# Nanobody variants against Chryseobacterium immunity protein 17

The target is immunity protein 17 from Chryseobacterium.

Target sequence: MGIFEVIFQIIFTTLIGNNIYYLVRKIIGDKRSYKEIINSEKEDGWRYGTGMFVMFAFVIFLVKCTS

Starting nanobody (VHH), numbered sequentially along the chain: QVQLVETGGGLVQPGGSLRLSCTASGFFFIYRIMNWVRQAPGKGLEWLSGIFTLDGDSYYADSVKGRFTISRDNAKNTLYLQMNSLQPDDTAVYFCAKTNGNGGDDPGDIPGLDYWGQGTQVTVSS

Structure prediction before any mutation:
């Protein structure tokens, strides 16, 4: 039962990270297109990690703004 | 492990229609570029169509534009090819194939396809 939820969470988190990761790659000089970067299997983990970072930073921001 | 399984091939009369399906597993289908390629008897490989599964952006070879439609269902990890107005020249083995995650995003780059299905035969004959 948890495996499908984990898979959906990974996909969703990576969706959040895609655009930020793309922007970071462009800033450091990556010439690849958006589709090339998203299609890159070896970078799936980095896009996921970017998504986790963004979500964590947003939660910290909300806690700070509501306290 | 990556697997691609084509279904939906068969015999159809000229002018007819057929829909091919390709069920994918072993990779994040929603983040990939997926393709259809065919090989007619005694001929080389011909790229037909590609789709970026995330947003559905689609590309077609001039030879099939207007007759074939590529689509996908990300919830089912399934790629489709709707083929209309079929002619005997469309007789071929049809493959679905995944664009290499370490390569470019160029439509029609057959050497850039890393995993292929087993293919499904489409025969257009009266």
């Amino acid at each position: 039962m948890g495996i499908f939820e984990v898979i959906f969470q990974i996909i969703f988190t990576t969706l959040i990270g895609n655009n930020i990761y793309y922007l970071v790659r462009k800033i450091i000089g990556d010439k690849r297109s958006y589709k090339e970067i998203i299609n890159s299997e070896k970078e799936d983990g980095w896009r996921y990690g970017t998504g986790m970072f963004v979500m964590f930073a947003f939660v910290i921001f909300l806690v700070k703004c509501t306290s | 492990q990556v697997q691609l399984v084509e279904t939906g091939g068969g015999l159809v009369q000229p002018g007819g229609s057929l829909r091919l399906s390709c069920t994918a597993s072993g990779f994040f289908f929603i983040y990939r570029i997926m393709n259809w390629v065919r090989q007619a008897p005694g001929k080389g490989l011909e790229w037909l169509s590609g789709i970026f599964t995330l947003d559905g952006d689609s590309y077609y070879a001039d030879s099939v534009k207007g007759r074939f439609t590529i689509s996908r269902d990300n919830a089912k990890n399934t790629l489709y090819l709707q083929m209309n107005s079929l002619q005997p020249d469309d007789t071929a083995v049809y493959f679905c194939a995944k664009t290499n995650g370490n390569g470019g995003d160029d439509p029609g780059d057959i050497p850039g396809l890393d995993y292929w299905g087993q293919g499904t035969q489409v025969t257009v004959s009266s």

All structures and binding effects here are computed predictions, not measurements.

## CDR3 near target Glu36 and Glu41

D105Y, in CDR3, outperforms the starting design in silico. Binder Asp105 hydrogen-bonds to target Ser33 and rests against Lys35 and Glu36, placing two negative charges close together. Tyr105 gives up the Ser33 and Lys35 contacts but stays against Glu36 and adds a backbone hydrogen bond to it. Elsewhere, binder Tyr31 gains contact with target Ile11, and binder Tyr59 with target Lys35. Relief of charge repulsion plausibly contributes, and this candidate becomes the parent.

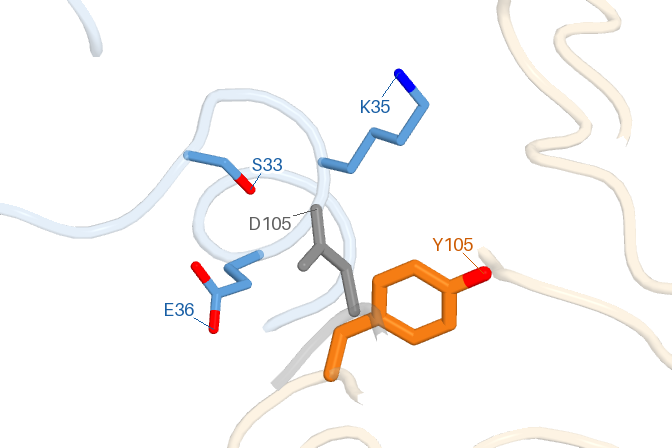
D105Y, with the old side chain in gray, the new one in orange and target Ser33, Lys35 and Glu36 in blue. In every panel, a dashed line is a polar contact in that particular model; the text counts only contacts that most of the models share.

K98E, at the base of CDR3, scores far below the parent. Binder Lys98 forms a salt bridge with target Glu41, whereas the glutamate variant cannot be placed reliably on the target. Reversing the charge probably turns an attraction into a repulsion.

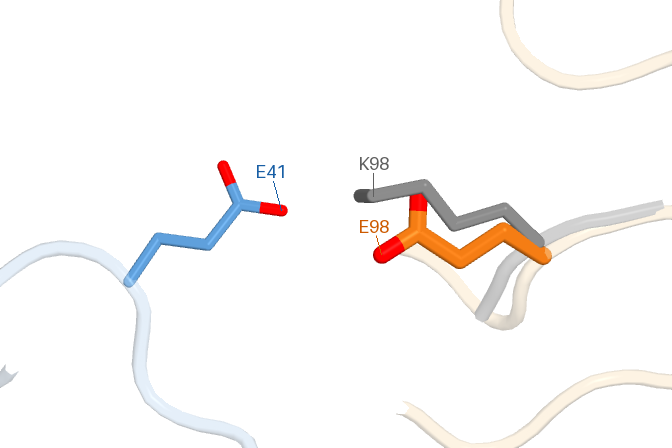
K98E overlaid on the parent's pose, beside target Glu41.

K98Y is also expected to be a much weaker binder, and its binding mode is uncertain. Tyrosine is neutral but cannot replace the salt bridge to target Glu41, which suggests that the positive charge itself matters. The parent keeps Lys98.

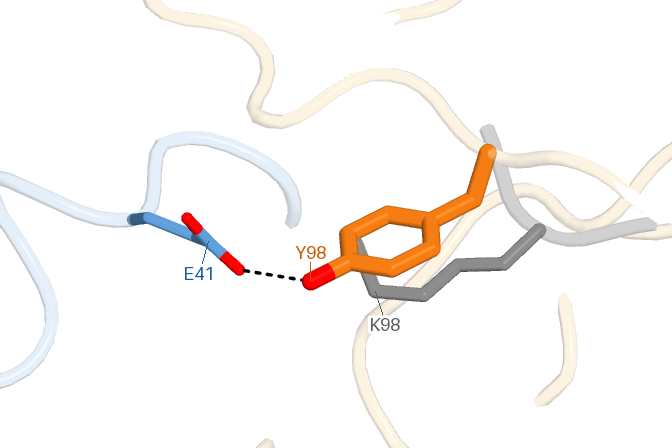
K98Y beside target Glu41.

## CDR2 and the target helix around Lys35

With F52N in CDR2, the candidate underperforms by a wide margin in silico. Binder Phe52 lies against Tyr34, Lys35 and Ile38 on a target helix. No convincing complex emerges with asparagine, which is probably too small and polar to cover that surface.

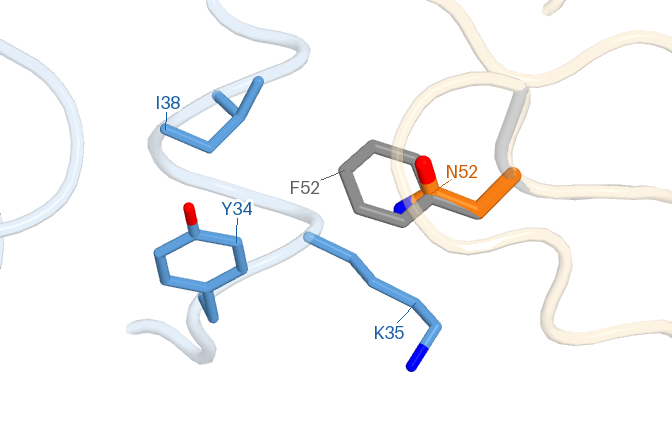
F52N overlaid on the parent's pose, with target Tyr34, Lys35 and Ile38.

F52Y likewise scores far below the parent and leaves the pose unresolved. Tyrosine retains the ring and adds only a hydroxyl, so aromatic character alone appears insufficient. The patch formed by target Tyr34, Lys35 and Ile38 may offer neither room nor a partner for a polar group. Binder Phe52 stays.

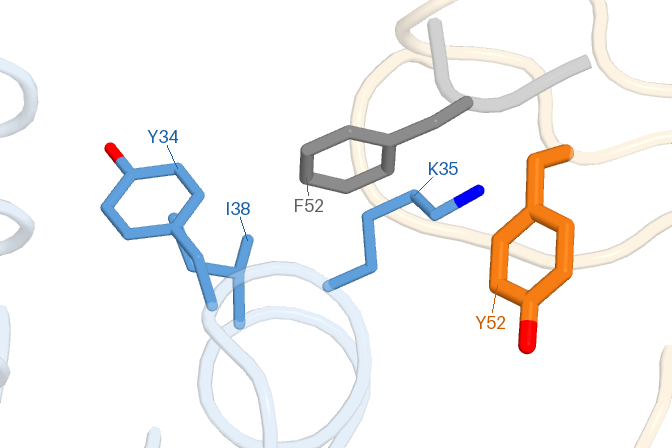
F52Y with target Tyr34, Lys35 and Ile38.

The CDR2 mutation D55N is expected to give a much weaker binder. It removes a negative charge with little change in shape, yet the variant has no dependable placement. Binder Asp55 makes no consistent contact with the target, so the contacts do not explain the loss. The aspartate is retained.

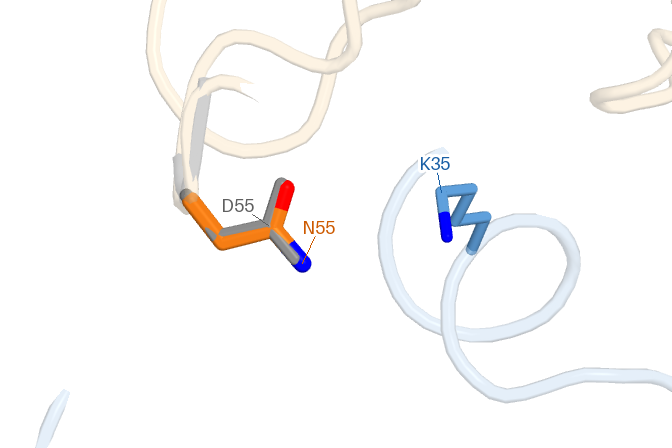
D55N overlaid on the parent's pose, with target Lys35.

## CDR3 position 104 and CDR1 position 31

G104Y, in CDR3, scores above the parent. Both the old glycine and the new tyrosine only graze target Glu36, so no new contact accounts for the gain. Replacing a flexible glycine might steady the loop, though that is conjecture. The mutation is carried forward alongside D105Y.

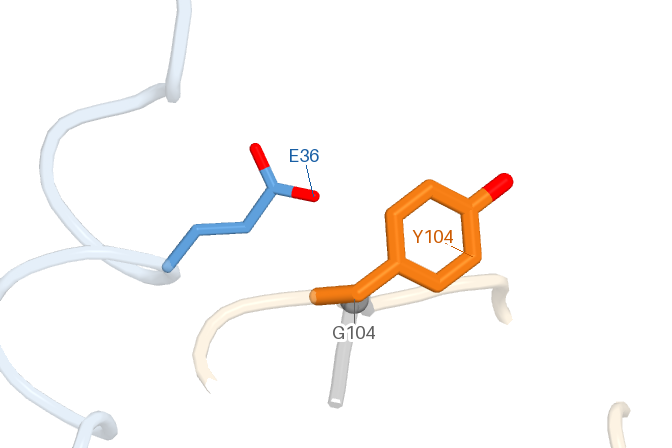
G104Y beside target Glu36.

In CDR1, Y31F is expected to make a stronger binder. Binder Tyr31 sits against target Ile11, Thr14, Leu15 and Ile38 and hydrogen-bonds to the backbone of Ile11 and Leu15. Phe31 loses those bonds but keeps the packing, while binder Leu54 gains contact with target Tyr34. In this largely nonpolar patch, the hydrogen bonds may not repay the cost of stripping water from a hydroxyl. Y31F joins the parent.

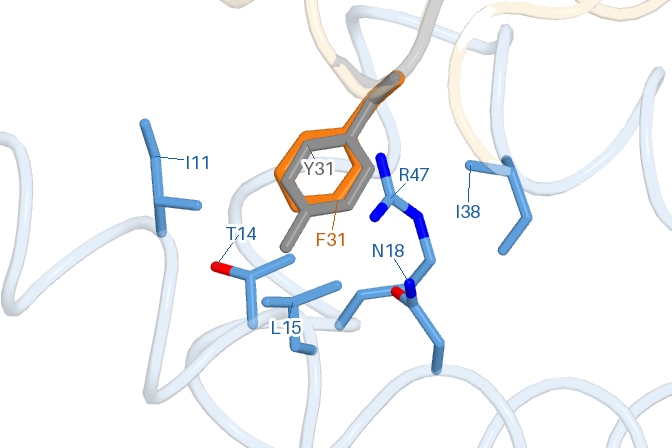
Y31F among target Ile11, Thr14, Leu15, Asn18, Ile38 and Arg47.

F31T scores far below this new parent. Where binder Phe31 spans target Ile11, Thr14, Leu15 and Ile38, the threonine variant yields no trustworthy arrangement. A short, partly polar side chain presumably leaves much of that hydrophobic surface uncovered, and Phe31 stays.

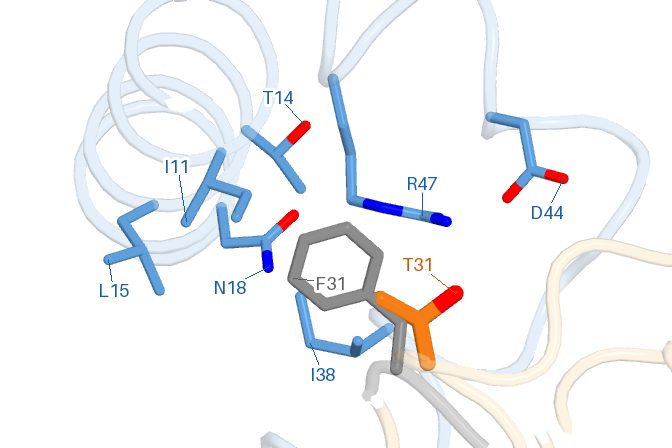
F31T with nearby target residues, including Ile11, Thr14, Leu15 and Ile38.

Back in CDR3, Y104W scores about level with the parent. In the current complex, binder Tyr104 leans on target Arg32. Tryptophan keeps that contact and reaches target Lys31 as well, but binder Phe31 loses touch with target Ile11. These changes may offset each other. Either ring seems acceptable, and Tyr104 is kept.

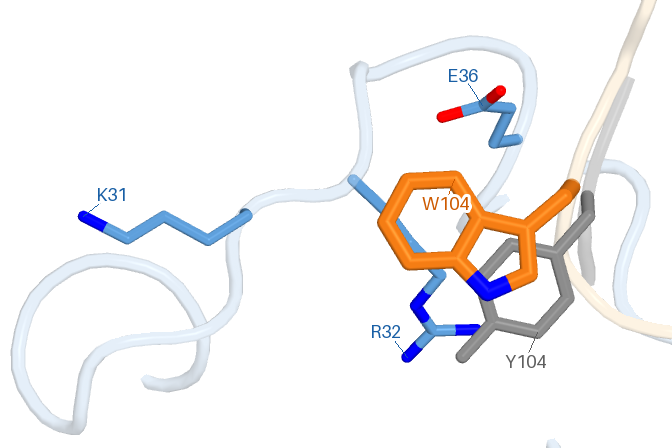
Y104W with target Lys31, Arg32 and Glu36.

## CDR3 along target Asn39 to Glu43

The G101R candidate heavily underperforms the parent in silico. Binder Gly101 shares a main-chain hydrogen bond with the backbone of target Glu41, and with arginine the predicted complex becomes unreliable. Although a positive charge near a glutamate looks attractive, such a close backbone approach may depend on glycine's small size or flexibility. Gly101 remains.

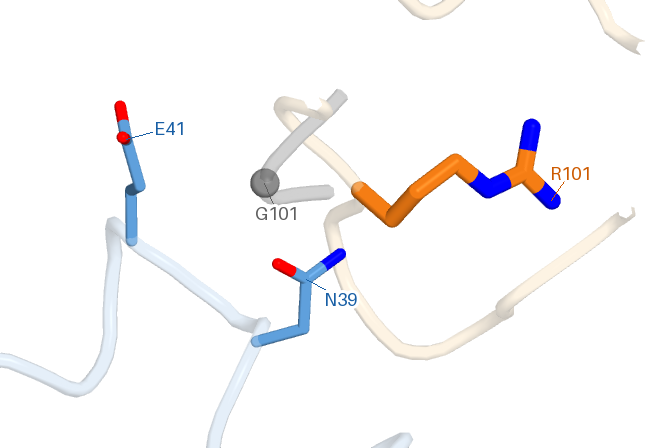
G101R beside target Asn39 and Glu41.

T99M is expected to be a far weaker binder and is set aside. Binder Thr99 only brushes target Asn39, and the methionine variant has no well-defined pose. So marginal a contact does not explain the drop, though the longer side chain could disturb the base of CDR3.

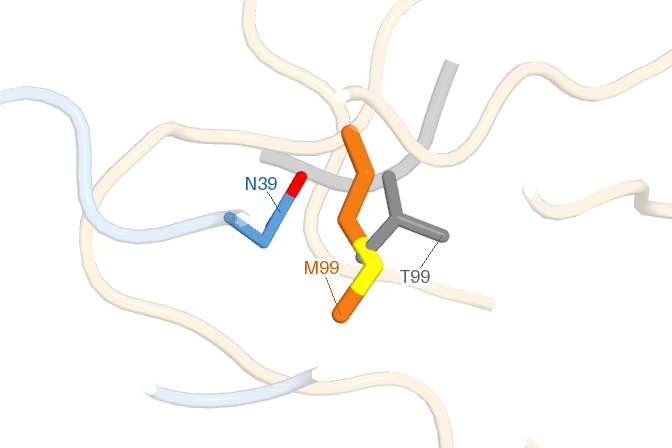
T99M beside target Asn39.

G103D leaves predicted binding essentially unchanged. Binder Gly103 makes only glancing contact with target Arg32, Glu36 and Ser40. Asp103 forms salt bridges with target Arg32 and Lys42 but also approaches the like-charged Glu43. Meanwhile, binder Gly101 loses its backbone bond to target Glu41, and binder Leu54 parts from target Tyr34. The new attractions appear to be canceled by these costs, so the parent keeps Gly103.

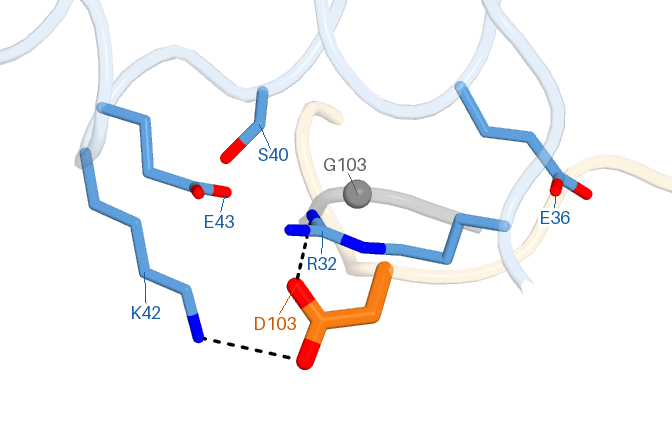
G103D among target Arg32, Glu36, Ser40, Lys42 and Glu43.

## CDR1 and CDR2 across the target helices

I30T, in CDR1, scores below the parent. Binder Ile30 lightly touches target Ile11, whereas Thr30 has no lasting target contact. Packing against target Lys35 also shifts, with binder Asp57 gaining it and binder Tyr105 losing it. Ile30 may provide some nonpolar support at the edge of the interface, and it is retained.

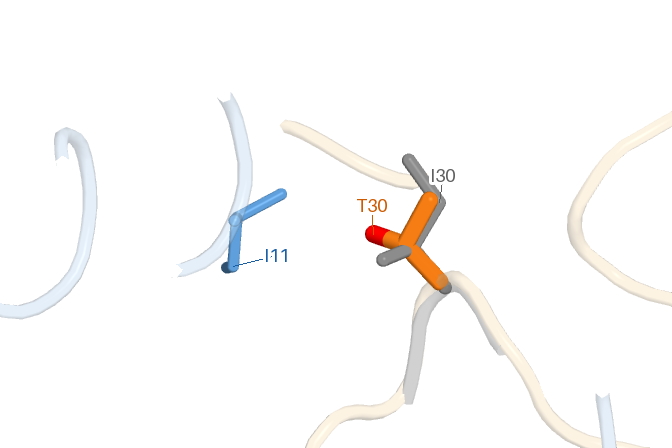
I30T beside target Ile11.

A much weaker binder is expected from R32T, also in CDR1. The binder's Arg32 forms salt bridges with target Glu41 and Asp44 and hydrogen-bonds to the backbone of target Ile38. Threonine has neither the charge nor the reach for this network, and the variant finds no credible position on the target. These interactions seem to outweigh any repulsion from nearby target Arg47, and the arginine stays.

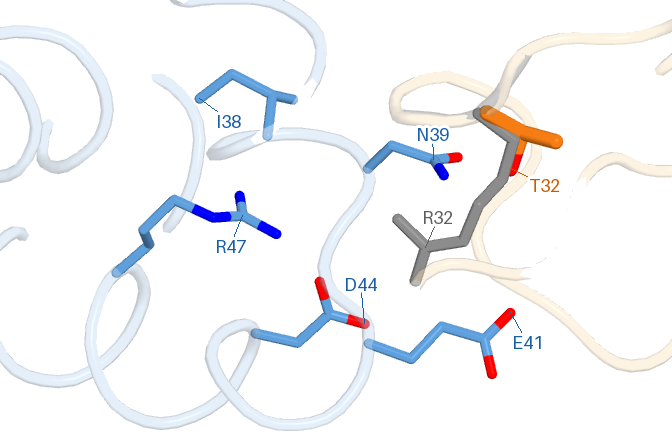
R32T overlaid on the parent's pose, with target Ile38, Asn39, Glu41, Asp44 and Arg47.

In CDR2, F52D scores far below the parent. It removes the ring that covers target Tyr34, Lys35 and Ile38, and no reliable complex is predicted. Any attraction between aspartate and that lysine apparently fails to compensate. Together with F52N and F52Y, this points to a need for a large, wholly nonpolar side chain, and Phe52 is kept.

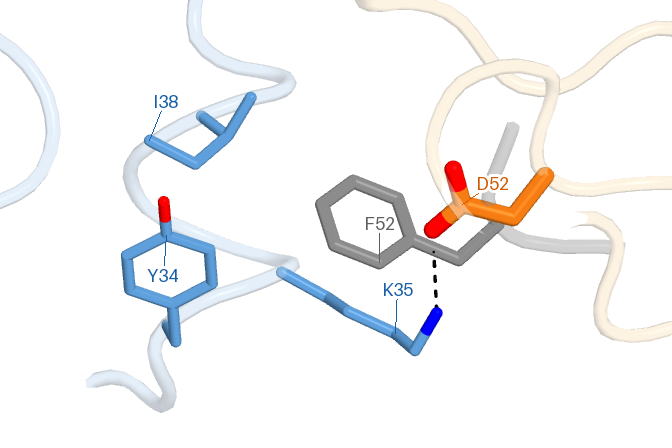
F52D with target Tyr34, Lys35 and Ile38.

L54Y, in the same loop, underperforms in silico. Binder Leu54 touches target Tyr34. Tyrosine preserves that contact, extends to target Leu15 and hydrogen-bonds to target Asn18, but binder Phe31 loses its contact with target Ile11. The larger ring may disturb the neighboring packing enough to outweigh its own added contacts. Leu54 stays.

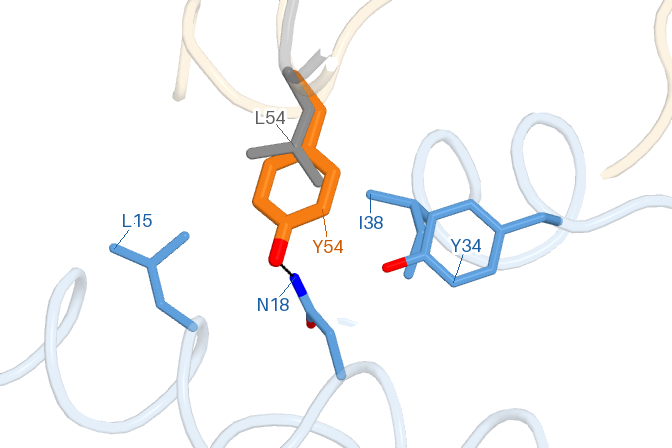
L54Y with target Leu15, Asn18, Tyr34 and Ile38.

With F31L in CDR1, the candidate scores far below the parent. Leucine still meets target Thr14 and Ile38 but no longer reaches Ile11 or Leu15. Binder Phe28 also comes away from target Ile10 and Ile11, and binder Ile33 from target Lys35, although binder Asp57 gains packing on that lysine. Hydrophobicity alone seems insufficient: the retained Phe31 probably helps seat CDR1 because its ring spans both target helices.

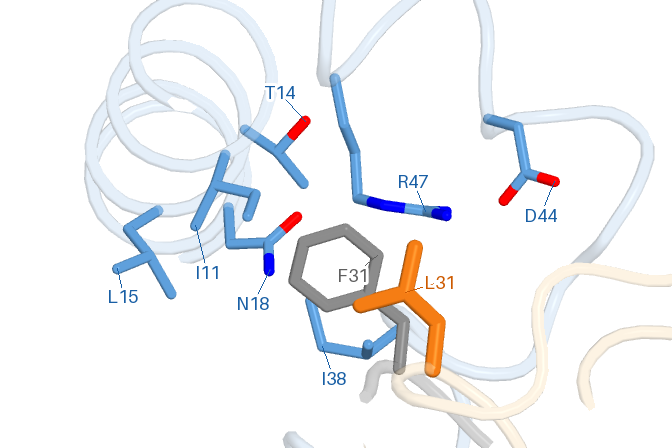
F31L with nearby target residues, including Ile11, Thr14, Leu15 and Ile38.

D57G, in CDR2, is expected to be a much weaker binder. Binder Asp57 forms a salt bridge with target Lys35, and the glycine variant cannot be positioned with confidence. Loss of the charge pair is a likely cause, perhaps compounded by a looser loop. The mutation is not carried forward.

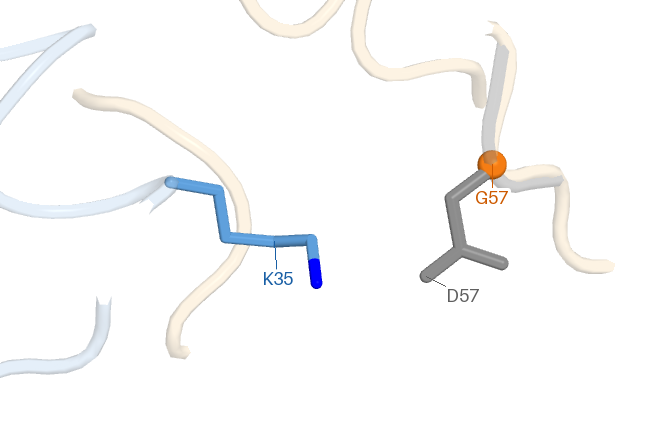
D57G overlaid on the parent's pose, beside target Lys35.

## The whole interface

The highest-ranked design carries Y31F, G104Y and D105Y. It scores far above the starting nanobody, and its interface is predicted with moderate confidence.

Final sequence: QVQLVETGGGLVQPGGSLRLSCTASGFFFIFRIMNWVRQAPGKGLEWLSGIFTLDGDSYYADSVKGRFTISRDNAKNTLYLQMNSLQPDDTAVYFCAKTNGNGYYDPGDIPGLDYWGQGTQVTVSS

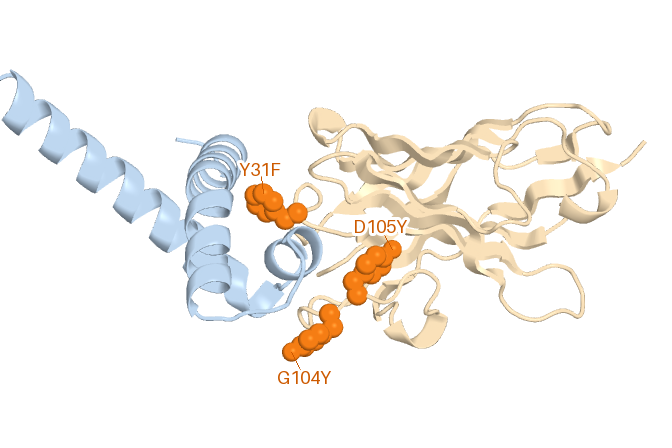
The final complex, with the target in pale blue, the binder in pale orange and the side chains changed by Y31F, G104Y and D105Y as orange spheres.

The predictions favor a nonpolar center built on phenylalanines. Binder Phe31 covers target Ile11, Thr14, Leu15 and Ile38, while binder Phe52 covers target Tyr34, Lys35 and Ile38. At both positions, phenylalanine is preferred to tyrosine and to every smaller residue tried. Binder Phe28, Ile33, Leu54 and Tyr59 supply the surrounding packing.

Around that center, the modelled interface favors complementary charges: binder Arg32 facing target Glu41 and Asp44, binder Lys98 facing target Glu41, and binder Asp57 facing target Lys35. In CDR3, it favors tyrosine over aspartate at position 105, beside target Glu36, as well as an aromatic ring at 104 and glycine at 101, where the backbones meet.

The predictions argue against removing those salt bridges, adding polar groups to the central rings, or putting bulkier residues at binder positions 54, 99 and 101. They also favor keeping binder Ile30 and Asp55, which matter more than their sparse contacts suggest.